The target is a bacterial RelA/SpoT domain-containing protein: MISKAHKSALKAFGEQEHRIKLFASTVLQFFVSHPGLSAEVHSVKIRVKGKDNLLGKLRRKKDLGITVSEDNLFKVITDLAGVRVFHIHAAQFKKIHDAIMTQVNSGDWVLGENPKVFSWDPEADEFFRGLGFEPEIRPTFYTSVHYLVRPSAESDLCCEIQVRTLFEEIWGEIDHSMNYPQPVQSIACREQLRALSKLVGTGGRLVDSIIRSRAEADTLNTSLGAASATSAIPAHSRKALASPAK

The starting design is a 94-residue minibinder: GDDDDDDEEEAMRRLERVIRPVIEFLVREGDEEALFFFLKAVLRPFGNIRIQRFLLQLLSEHGLEDVFVDAAMEANDDYEDEEDAEERRRERRR

A model of the two together, with the target as the first chain:
């Protein structure tokens, strides 16, 4: 039933699973404990692939002409461990990205590949290109930002970091419930899932607009309060201090 | 805005005050199985970054970070990566 090559890969996975979990744990703890990300990150998830799911992936790779064994397992299969980092609105992404790249630039993590953005939205495309990404469009309109990190250049271990909004994660859950274990055959359902991704994107832009409007109102109230203090005209401000950081 | 943040902050502090003595008791008893179950029960409905950080910090004080990580993994065992989903879509199934 299970090929000799796949048995050897599963054995190698079992032998290294502790080290895989340990590295993924350090990635999880980095985000959870990071003092500069408390306002940016909503929550973090961690996963190590189960042996049954790994065997399924090995069989799918073989169907694509790639035989995986203990010799190439850790080079071919890069999603043995994953950490998902969730944020609410688009402006929060940059600090998360910068925290990851600080780890990379210091050498504490090594990139296993160039970071990837999957995005269909032209306005998001401009934002990500401004950060040095080259966004890709998936047929399902899946959206996510992916980093593949290793603990050192000499290590075969890796962890996939996926950064998403909560809206994007909800879409992924709905897509999964409709297409697991077998894809939906209905063209209408597939098109409706793509339409849902567009609604998710529109909702995210509205949230960003709401946040900008609140910030503009807070800035105006601070400016009116400061102007009133210098001109003796009463002013109302939610913040008595003149702060540029709101 | 600020009123909403204060209400959420106070609610989280109250939750933390309930959680801390339970964890400290289970640690003193050395009952890691009960601790793991309790952590899972907290993380599933309340697992935002504030609670995650609180739990991690508290367990780290006792050298039990690995129990926190195991509980966090258990809460997430069923999610599927997009690459796997795309590969499944390419299979010839009818």
């Amino acid at each position: 039933m299970i090929s000799k090559a796949h048995k050897s890969a599963l054995k190698a996975f079992g032998e290294q699973e502790h080290r895989i979990k340990l590295f993924a744990s350090t990635v999880l703890q980095f985000f959870v404990s990071h003092p500069g990300l408390s306002a940016e990150v909503h929550s973090v998830k961690i996963r190590v692939k189960g042996k049954d799911n790994l065997l399924g992936k090995l069989r799918r790779k073989k169907d694509l002409g790639i035989t995986v064994s203990e010799d190439n397992l850790f080079k071919v299969i890069t999603d043995l461990a994953g950490v998902r980092v969730f944020h609410i609105h688009a402006a929060q992404f940059k600090k998360i990205h910068d925290a990851i790249m600080t780890q990379v630039n210091s050498g504490d993590w090594v990139l296993g590949e160039n970071p990837k953005v999957f995005s269909w939205d032209p306005e998001a495309d401009e934002f990500f290109r401004g950060l040095g990404f080259e966004p890709e469009i998936r047929p399902t309109f899946y959206t996510s930002v992916h980093y593949l990190v290793r603990p050192s250049a000499e290590s075969d271990l890796c962890c996939e970091i996926q950064v998403r909004t909560l809206f994007e994660e909800i879409w992924g859950e709905i897509d999964h419930s409709m297409n697991y274990p077998q894809p939906v055959q209905s063209i209408a359902c597939r098109e409706q899932l793509r339409a849902l991704s567009k609604l998710v994107g529109t909702g995210g832009r509205l949230v960003d607009s709401i946040i900008r409007s609140r910030a503009e109102a807070d800035t105006l109230n601070t400016s009116l309060g400061a102007a009133s203090a210098t001109s003796a005209i009463p002013a109302h401000s939610r913040k008595a201090l003149a702060s540029p950081a709101k | 805005g600020d009123d909403d943040d204060d209400d959420e902050e106070e609610a989280m502090r109250r939750l933390e005050r309930v959680i801390r003595p339970v964890i400290e008791f289970l640690v003193r008893e050395g009952d890691e199985e009960a601790l793991f179950f309790f952590l899972k029960a907290v993380l599933r409905p309340f697992g935002n970054i504030r609670i995650q950080r609180f739990l991690l910090q508290l367990l780290s004080e006792h050298g039990l970070e690995d129990v926190f990580v195991d509980a966090a993994m258990e809460a997430n065992d069923d999610y599927e990566d997009e690459e796997d989903a795309e590969e499944r879509r390419r299979e010839r199934r009818r």

Binder helix 3 and the early part of helix 4 cover a hydrophobic patch formed by target L28, V32, V41 and I46. The acidic stretch further along helix 4 faces target R47, K49, K57, R60, K61 and R84. All structures and changes in binding described here come from computation, not experiment. Each mutant is built on and compared with the baseline, the best design so far.

## D84Q+E87Y

Binder D84 forms salt bridges with target K49, K57 and R60, and binder E87 with K57, R60 and K61. Predicted binding is reduced. Neither new residue holds a contact and the binder shifts, probably because neutral side chains cannot replace the charge pairing.

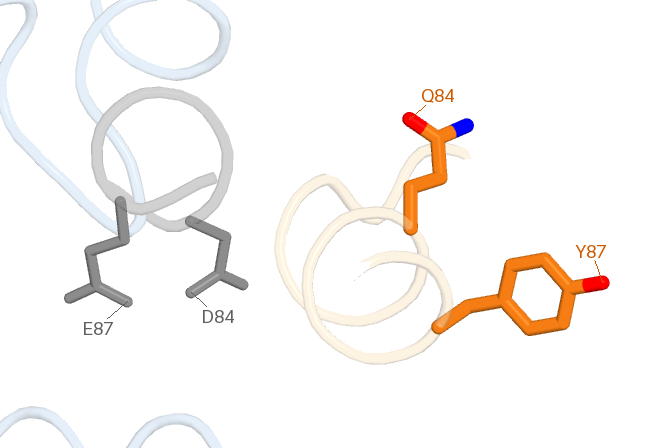
D84Q+E87Y, with the old binder laid onto the new pose: old side chains are gray, new ones orange, and target residues, blue elsewhere, are too distant to draw. Only one of the repeated predictions is pictured each time, with dashes for its possible hydrogen bonds; the description keeps to bonds found in a majority of the models.

## N48E+R88S

Binder N48 grazes target H42 and S43, while binder R88 rests on target Y180 near the like-charged R60. The mutant scores level with the baseline. E48 stays peripheral and S88 still reaches Y180, suggesting that the arginine is dispensable.

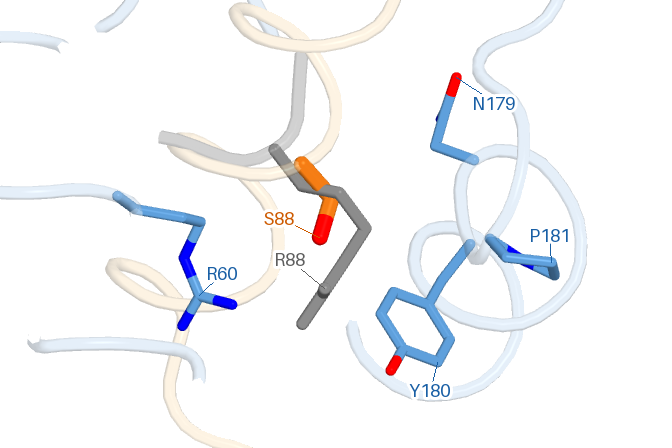
R88S with target R60, N179, Y180 and P181.

## I49E+L56T

In helix 3, I49 nestles against target V32, V41 and H42 and shares a backbone hydrogen bond with H42. Binder L56 lies on target Q29 and V32. The pair is computed to be strongly unfavorable. The model can no longer place the binder reliably, plausibly because charged and polar groups are costly to bury against this patch.

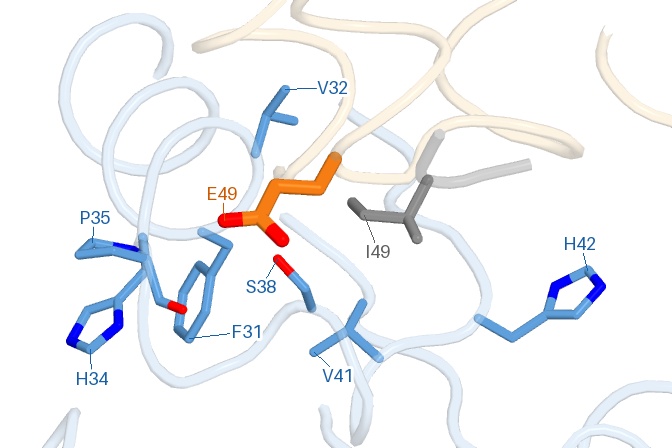
I49E laid onto the earlier pose, with target V32, S38, V41 and H42.

## I49V+E87R

These substitutions shorten binder I49 on the hydrophobic patch and reverse the charge of E87, the partner of target K57, R60 and K61. The mutant scores far below the baseline. V49 keeps the isoleucine's contacts, whereas R87 finds no lasting partner. Repulsion from the basic cluster is the likelier cause, although a cost from valine cannot be excluded.

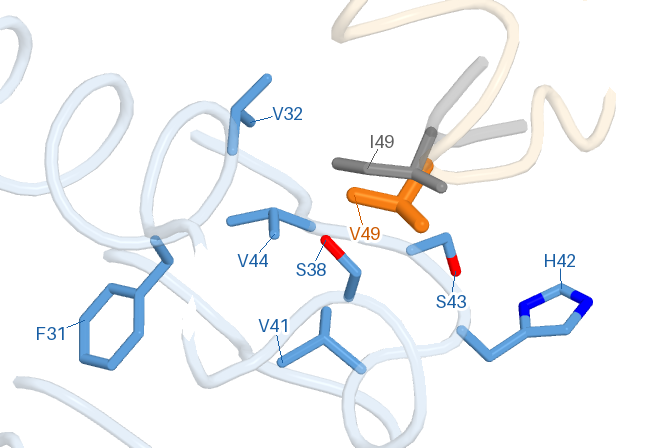
I49V with target F31, V32, V41 and H42.

## N76D+D81A

Binder N76 touches target K45 and hydrogen-bonds to the I46 backbone. Binder D81 pairs with target R47 and R84, but sits near the acidic D79 and E160. Predicted binding is essentially unchanged. In a shifted pose, D76 meets target K49, G50 and N53 while A81 disengages, so gains and losses may cancel.

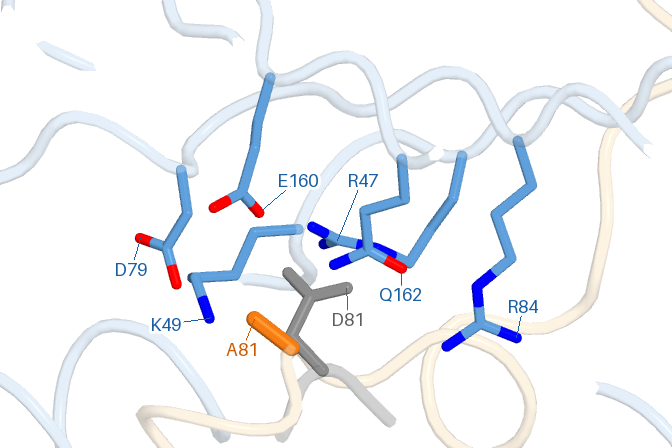
D81A with target R47, D79, R84 and E160.

## N48T+A72M

Binder loop residue N48 only brushes target H42 and S43, and A72 in helix 4 scarcely reaches target L28 and I46. The modelled interaction gets stronger, and this mutant becomes the baseline. T48 now sits against H42 and M72 against L28. Fuller packing probably helps, though neither substitution can be credited alone.

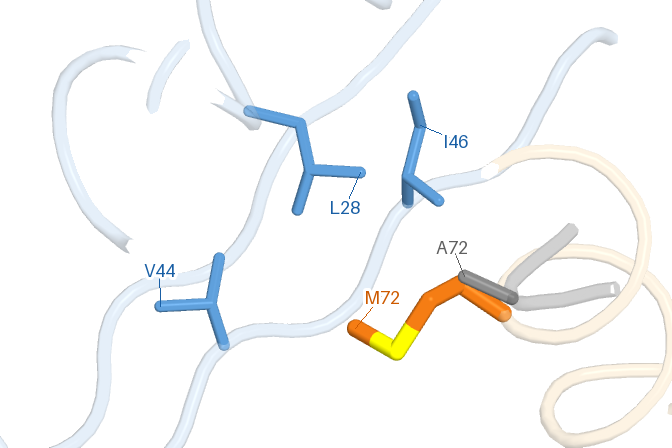
A72M with target L28, V44 and I46.

## R53V+E87I

Binder R53 lies on target V32 and hydrogen-bonds to S38, while binder E87 pairs with target K57, R60 and K61. By the model, this mutant is less likely to bind. V53 retains only V32, and I87 leans on target R60 and L64. Nonpolar contact seems a poor exchange for the lost polar bonds.

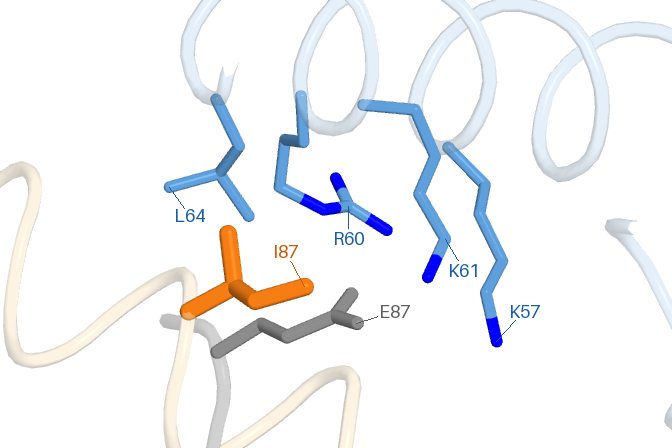
E87I with target K57, R60, K61 and L64.

## E80L+E87D

Binder E80 hydrogen-bonds through its backbone to target R84, and binder E87 bridges target K57, R60 and K61. Predicted binding is improved, and both substitutions are carried forward. As the pose shifts, L80 keeps the backbone bond and adds packing against target E173 and H176. D87 retains the K61 salt bridge and touches target L64. The gain may reflect removing an acid near E173 while keeping one at the basic cluster.

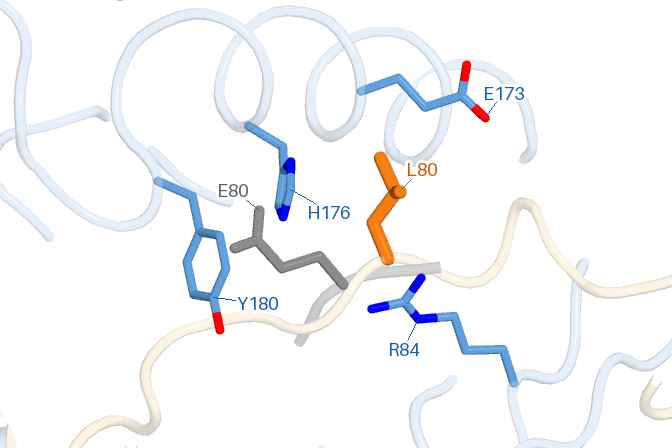
E80L with target R84, E173, H176 and Y180.

## L80I+R89S

Binder L80 contacts target R84, E173 and H176, whereas R89 has no stable partner in this baseline. The mutant scores about the same. Despite a shifted pose, I80 reproduces the leucine's contacts, and S89 just reaches target P183. Either branched hydrophobic residue appears to fit at position 80.

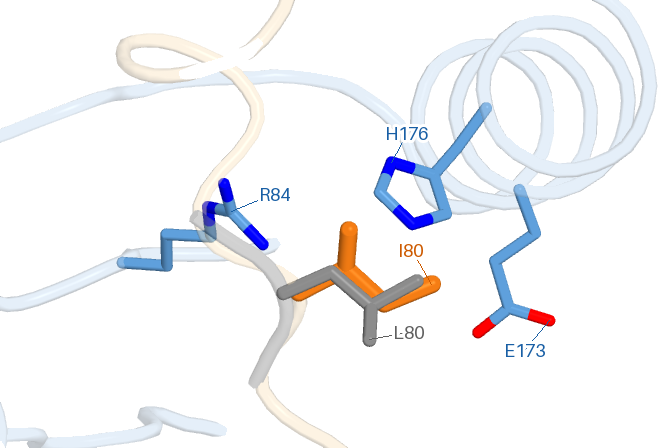
L80I with target R84, E173 and H176.

## T48N+L80E

Two binder positions revert to their starting residues: T48, now only skimming target H42 and S43, and L80, which lies against target E173 and H176. The modelled interaction gets weaker. The binder moves, and E80 touches H176 but loses E173 and the backbone bond to target R84. Repulsion by E173 could contribute, though the reversion at 48 is not tested separately.

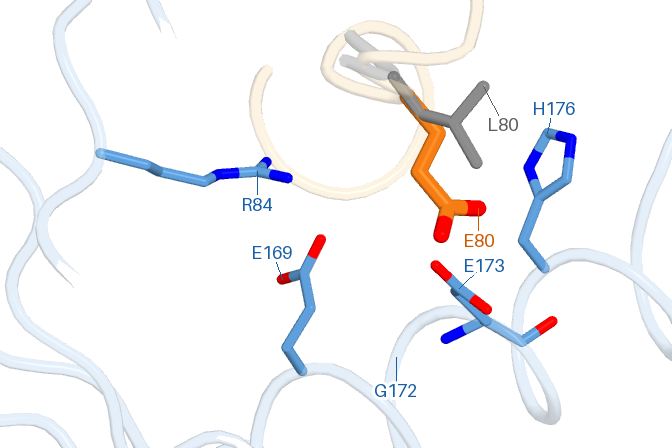
L80E with target R84, E169, E173 and H176.

## F68I+E83A

In helix 4, F68 lightly touches target L28 and V32, while E83 pairs with target R60 and rests on Y180. The combination is computed to be unfavorable. Neither replacement keeps a contact, and in the altered pose binder D84 loses its salt bridges to target K57 and K61. Diminished charge pairing, the smaller side chain at 68, or both may be responsible.

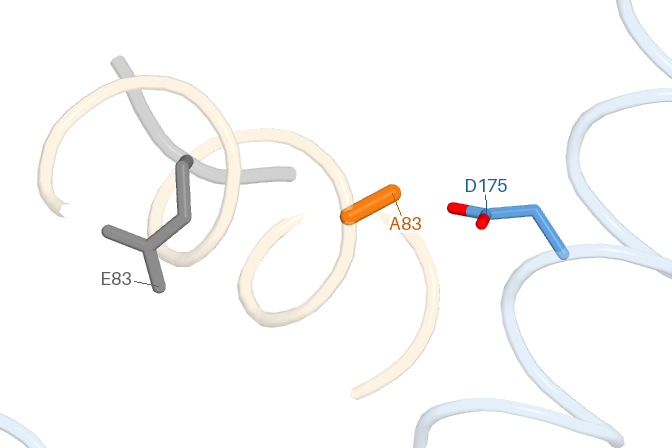
E83A with target D175, the old binder laid onto the new pose.

## L80D+D81E

Binder L80 contacts target R84, E173 and H176. Its neighbor D81 forms salt bridges with target R47 and K49 and also meets N53, H176 and Y180. The mutant scores above the baseline and replaces it. In a new pose, D80 pairs with R47, lies against K49 and hydrogen-bonds to N53 and the target G50 backbone, while E81 keeps only a hydrogen bond to N53. Aspartate at 80 seems to suit these basic and polar partners, away from E173, though E81 may share the credit.

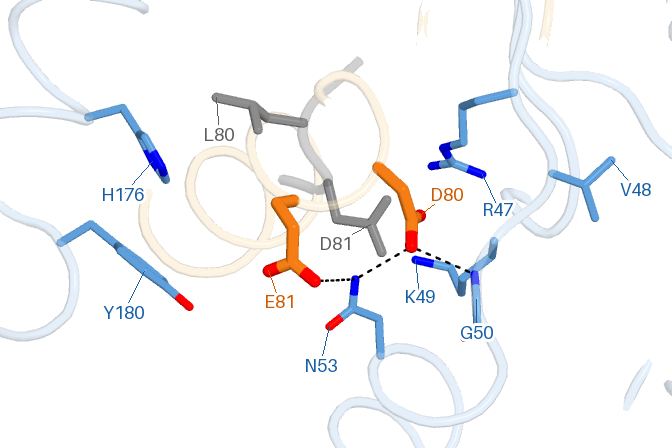
L80D+D81E with target R47, K49, G50, N53 and H176.

## E65V+R93Y

Binder E65 in helix 4 grazes target Q29, and R93 in the binder's tail grazes target P139. Predicted binding is reduced. V65 makes only glancing contact with target S25 and Q29, and Y93 has no steady partner. The pose shifts and binder D80 loses its salt bridge to target R47, but the local contacts do not explain why.

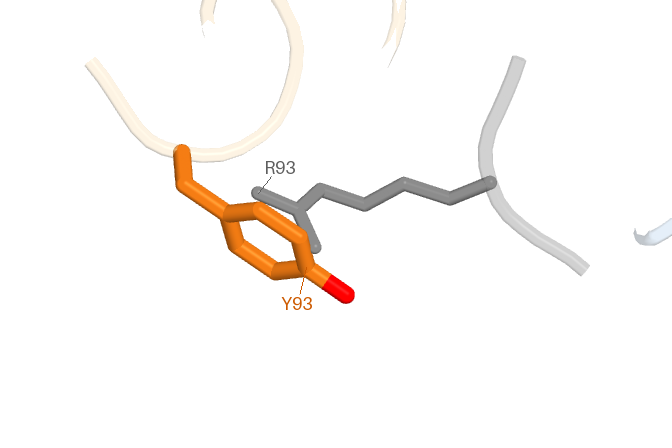
R93Y, the old binder laid onto the new pose, with no target residue near enough to draw.

## E32D+R93Y

Binder E32 in helix 2 has no regular target contact, and R93 sits at the edge of target P139. The modelled interaction stays much the same. D32 remains unengaged and Y93 settles on P139. The tyrosine looks tolerated, which points toward E65V as the source of the previous loss.

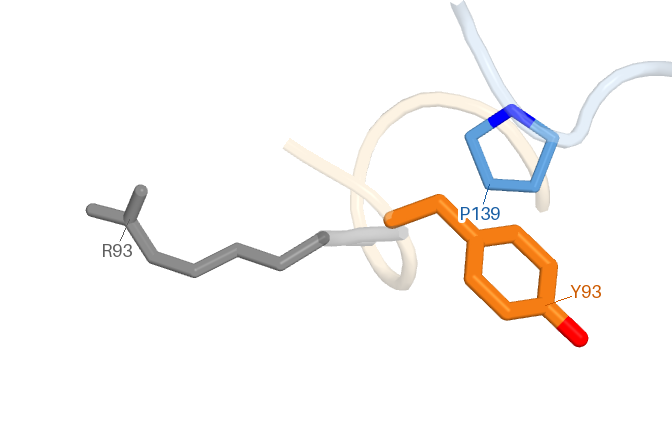
R93Y with target P139.

## Q57E+R93Y

The same tail substitution beside target P139 is joined by one at Q57, a helix 3 residue without a steady partner. Predicted binding is about unchanged. E57 gains no contact, and Y93 again rests on P139 without evident benefit.

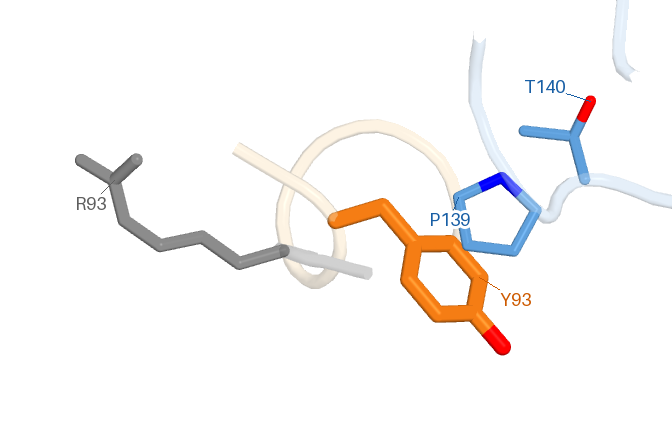
R93Y with target P139 and T140.

## S60R+R93Y

Binder S60 in helix 3 makes no lasting contact, and R93 only brushes target P139. By the model, the mutant is about as likely to bind as the baseline, which stays. Binder R60 hydrogen-bonds to target Q29 and Y93 lies on P139. Such contacts at the rim may be too exposed to add much.

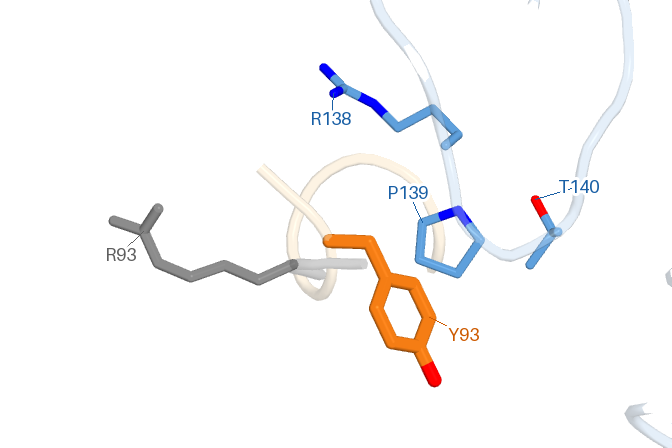
R93Y with target R138, P139 and T140.

## Final design

The best design carries N48T+A72M+E80D+D81E+E87D. Its predicted binding is greatly improved over the start, and its interface is modelled with confidence.

Its sequence is: GDDDDDDEEEAMRRLERVIRPVIEFLVREGDEEALFFFLKAVLRPFGTIRIQRFLLQLLSEHGLEDVFVDAMMEANDDYDEEEDAEDRRRERRR

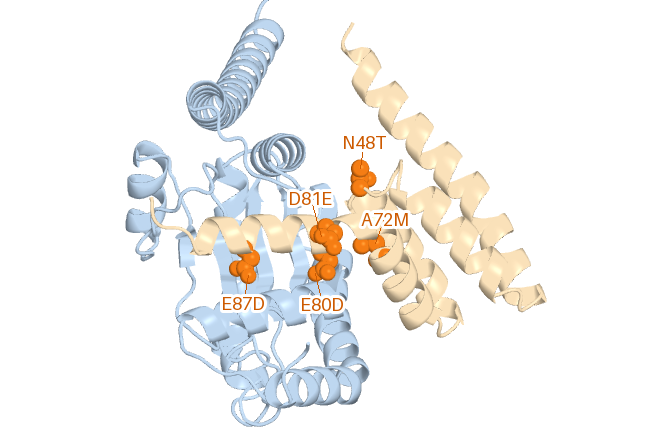
The final complex, with the target pale blue, the binder pale orange and side chains that differ from the start as orange spheres.

On the patch around target L28, V32, V41 and I46, the predictions favor hydrophobic side chains at binder 49 and 56, with methionine at 72 alongside threonine at 48. Binder V69 and M73, never varied, extend that packing, while Q52, R53 and N76 supply hydrogen bonds and Y79 lies against target R47 and R84.

Opposite the target's basic residues, the predictions favor an acidic helix 4: aspartate at 80 (introduced with glutamate at 81) toward target R47, and acids at 83, 84 and especially 87 toward target R84, R60 and K57. Leucine or isoleucine suits position 80 when it faces target E173 and H176 instead.

The model disfavors charged or polar replacements at binder 49 and 56, neutral or positive residues at 87, and probably valine at 65, while extra rim contacts from 60 and 93 bring no clear gain. Because substitutions come in pairs, these single-position preferences remain inferences.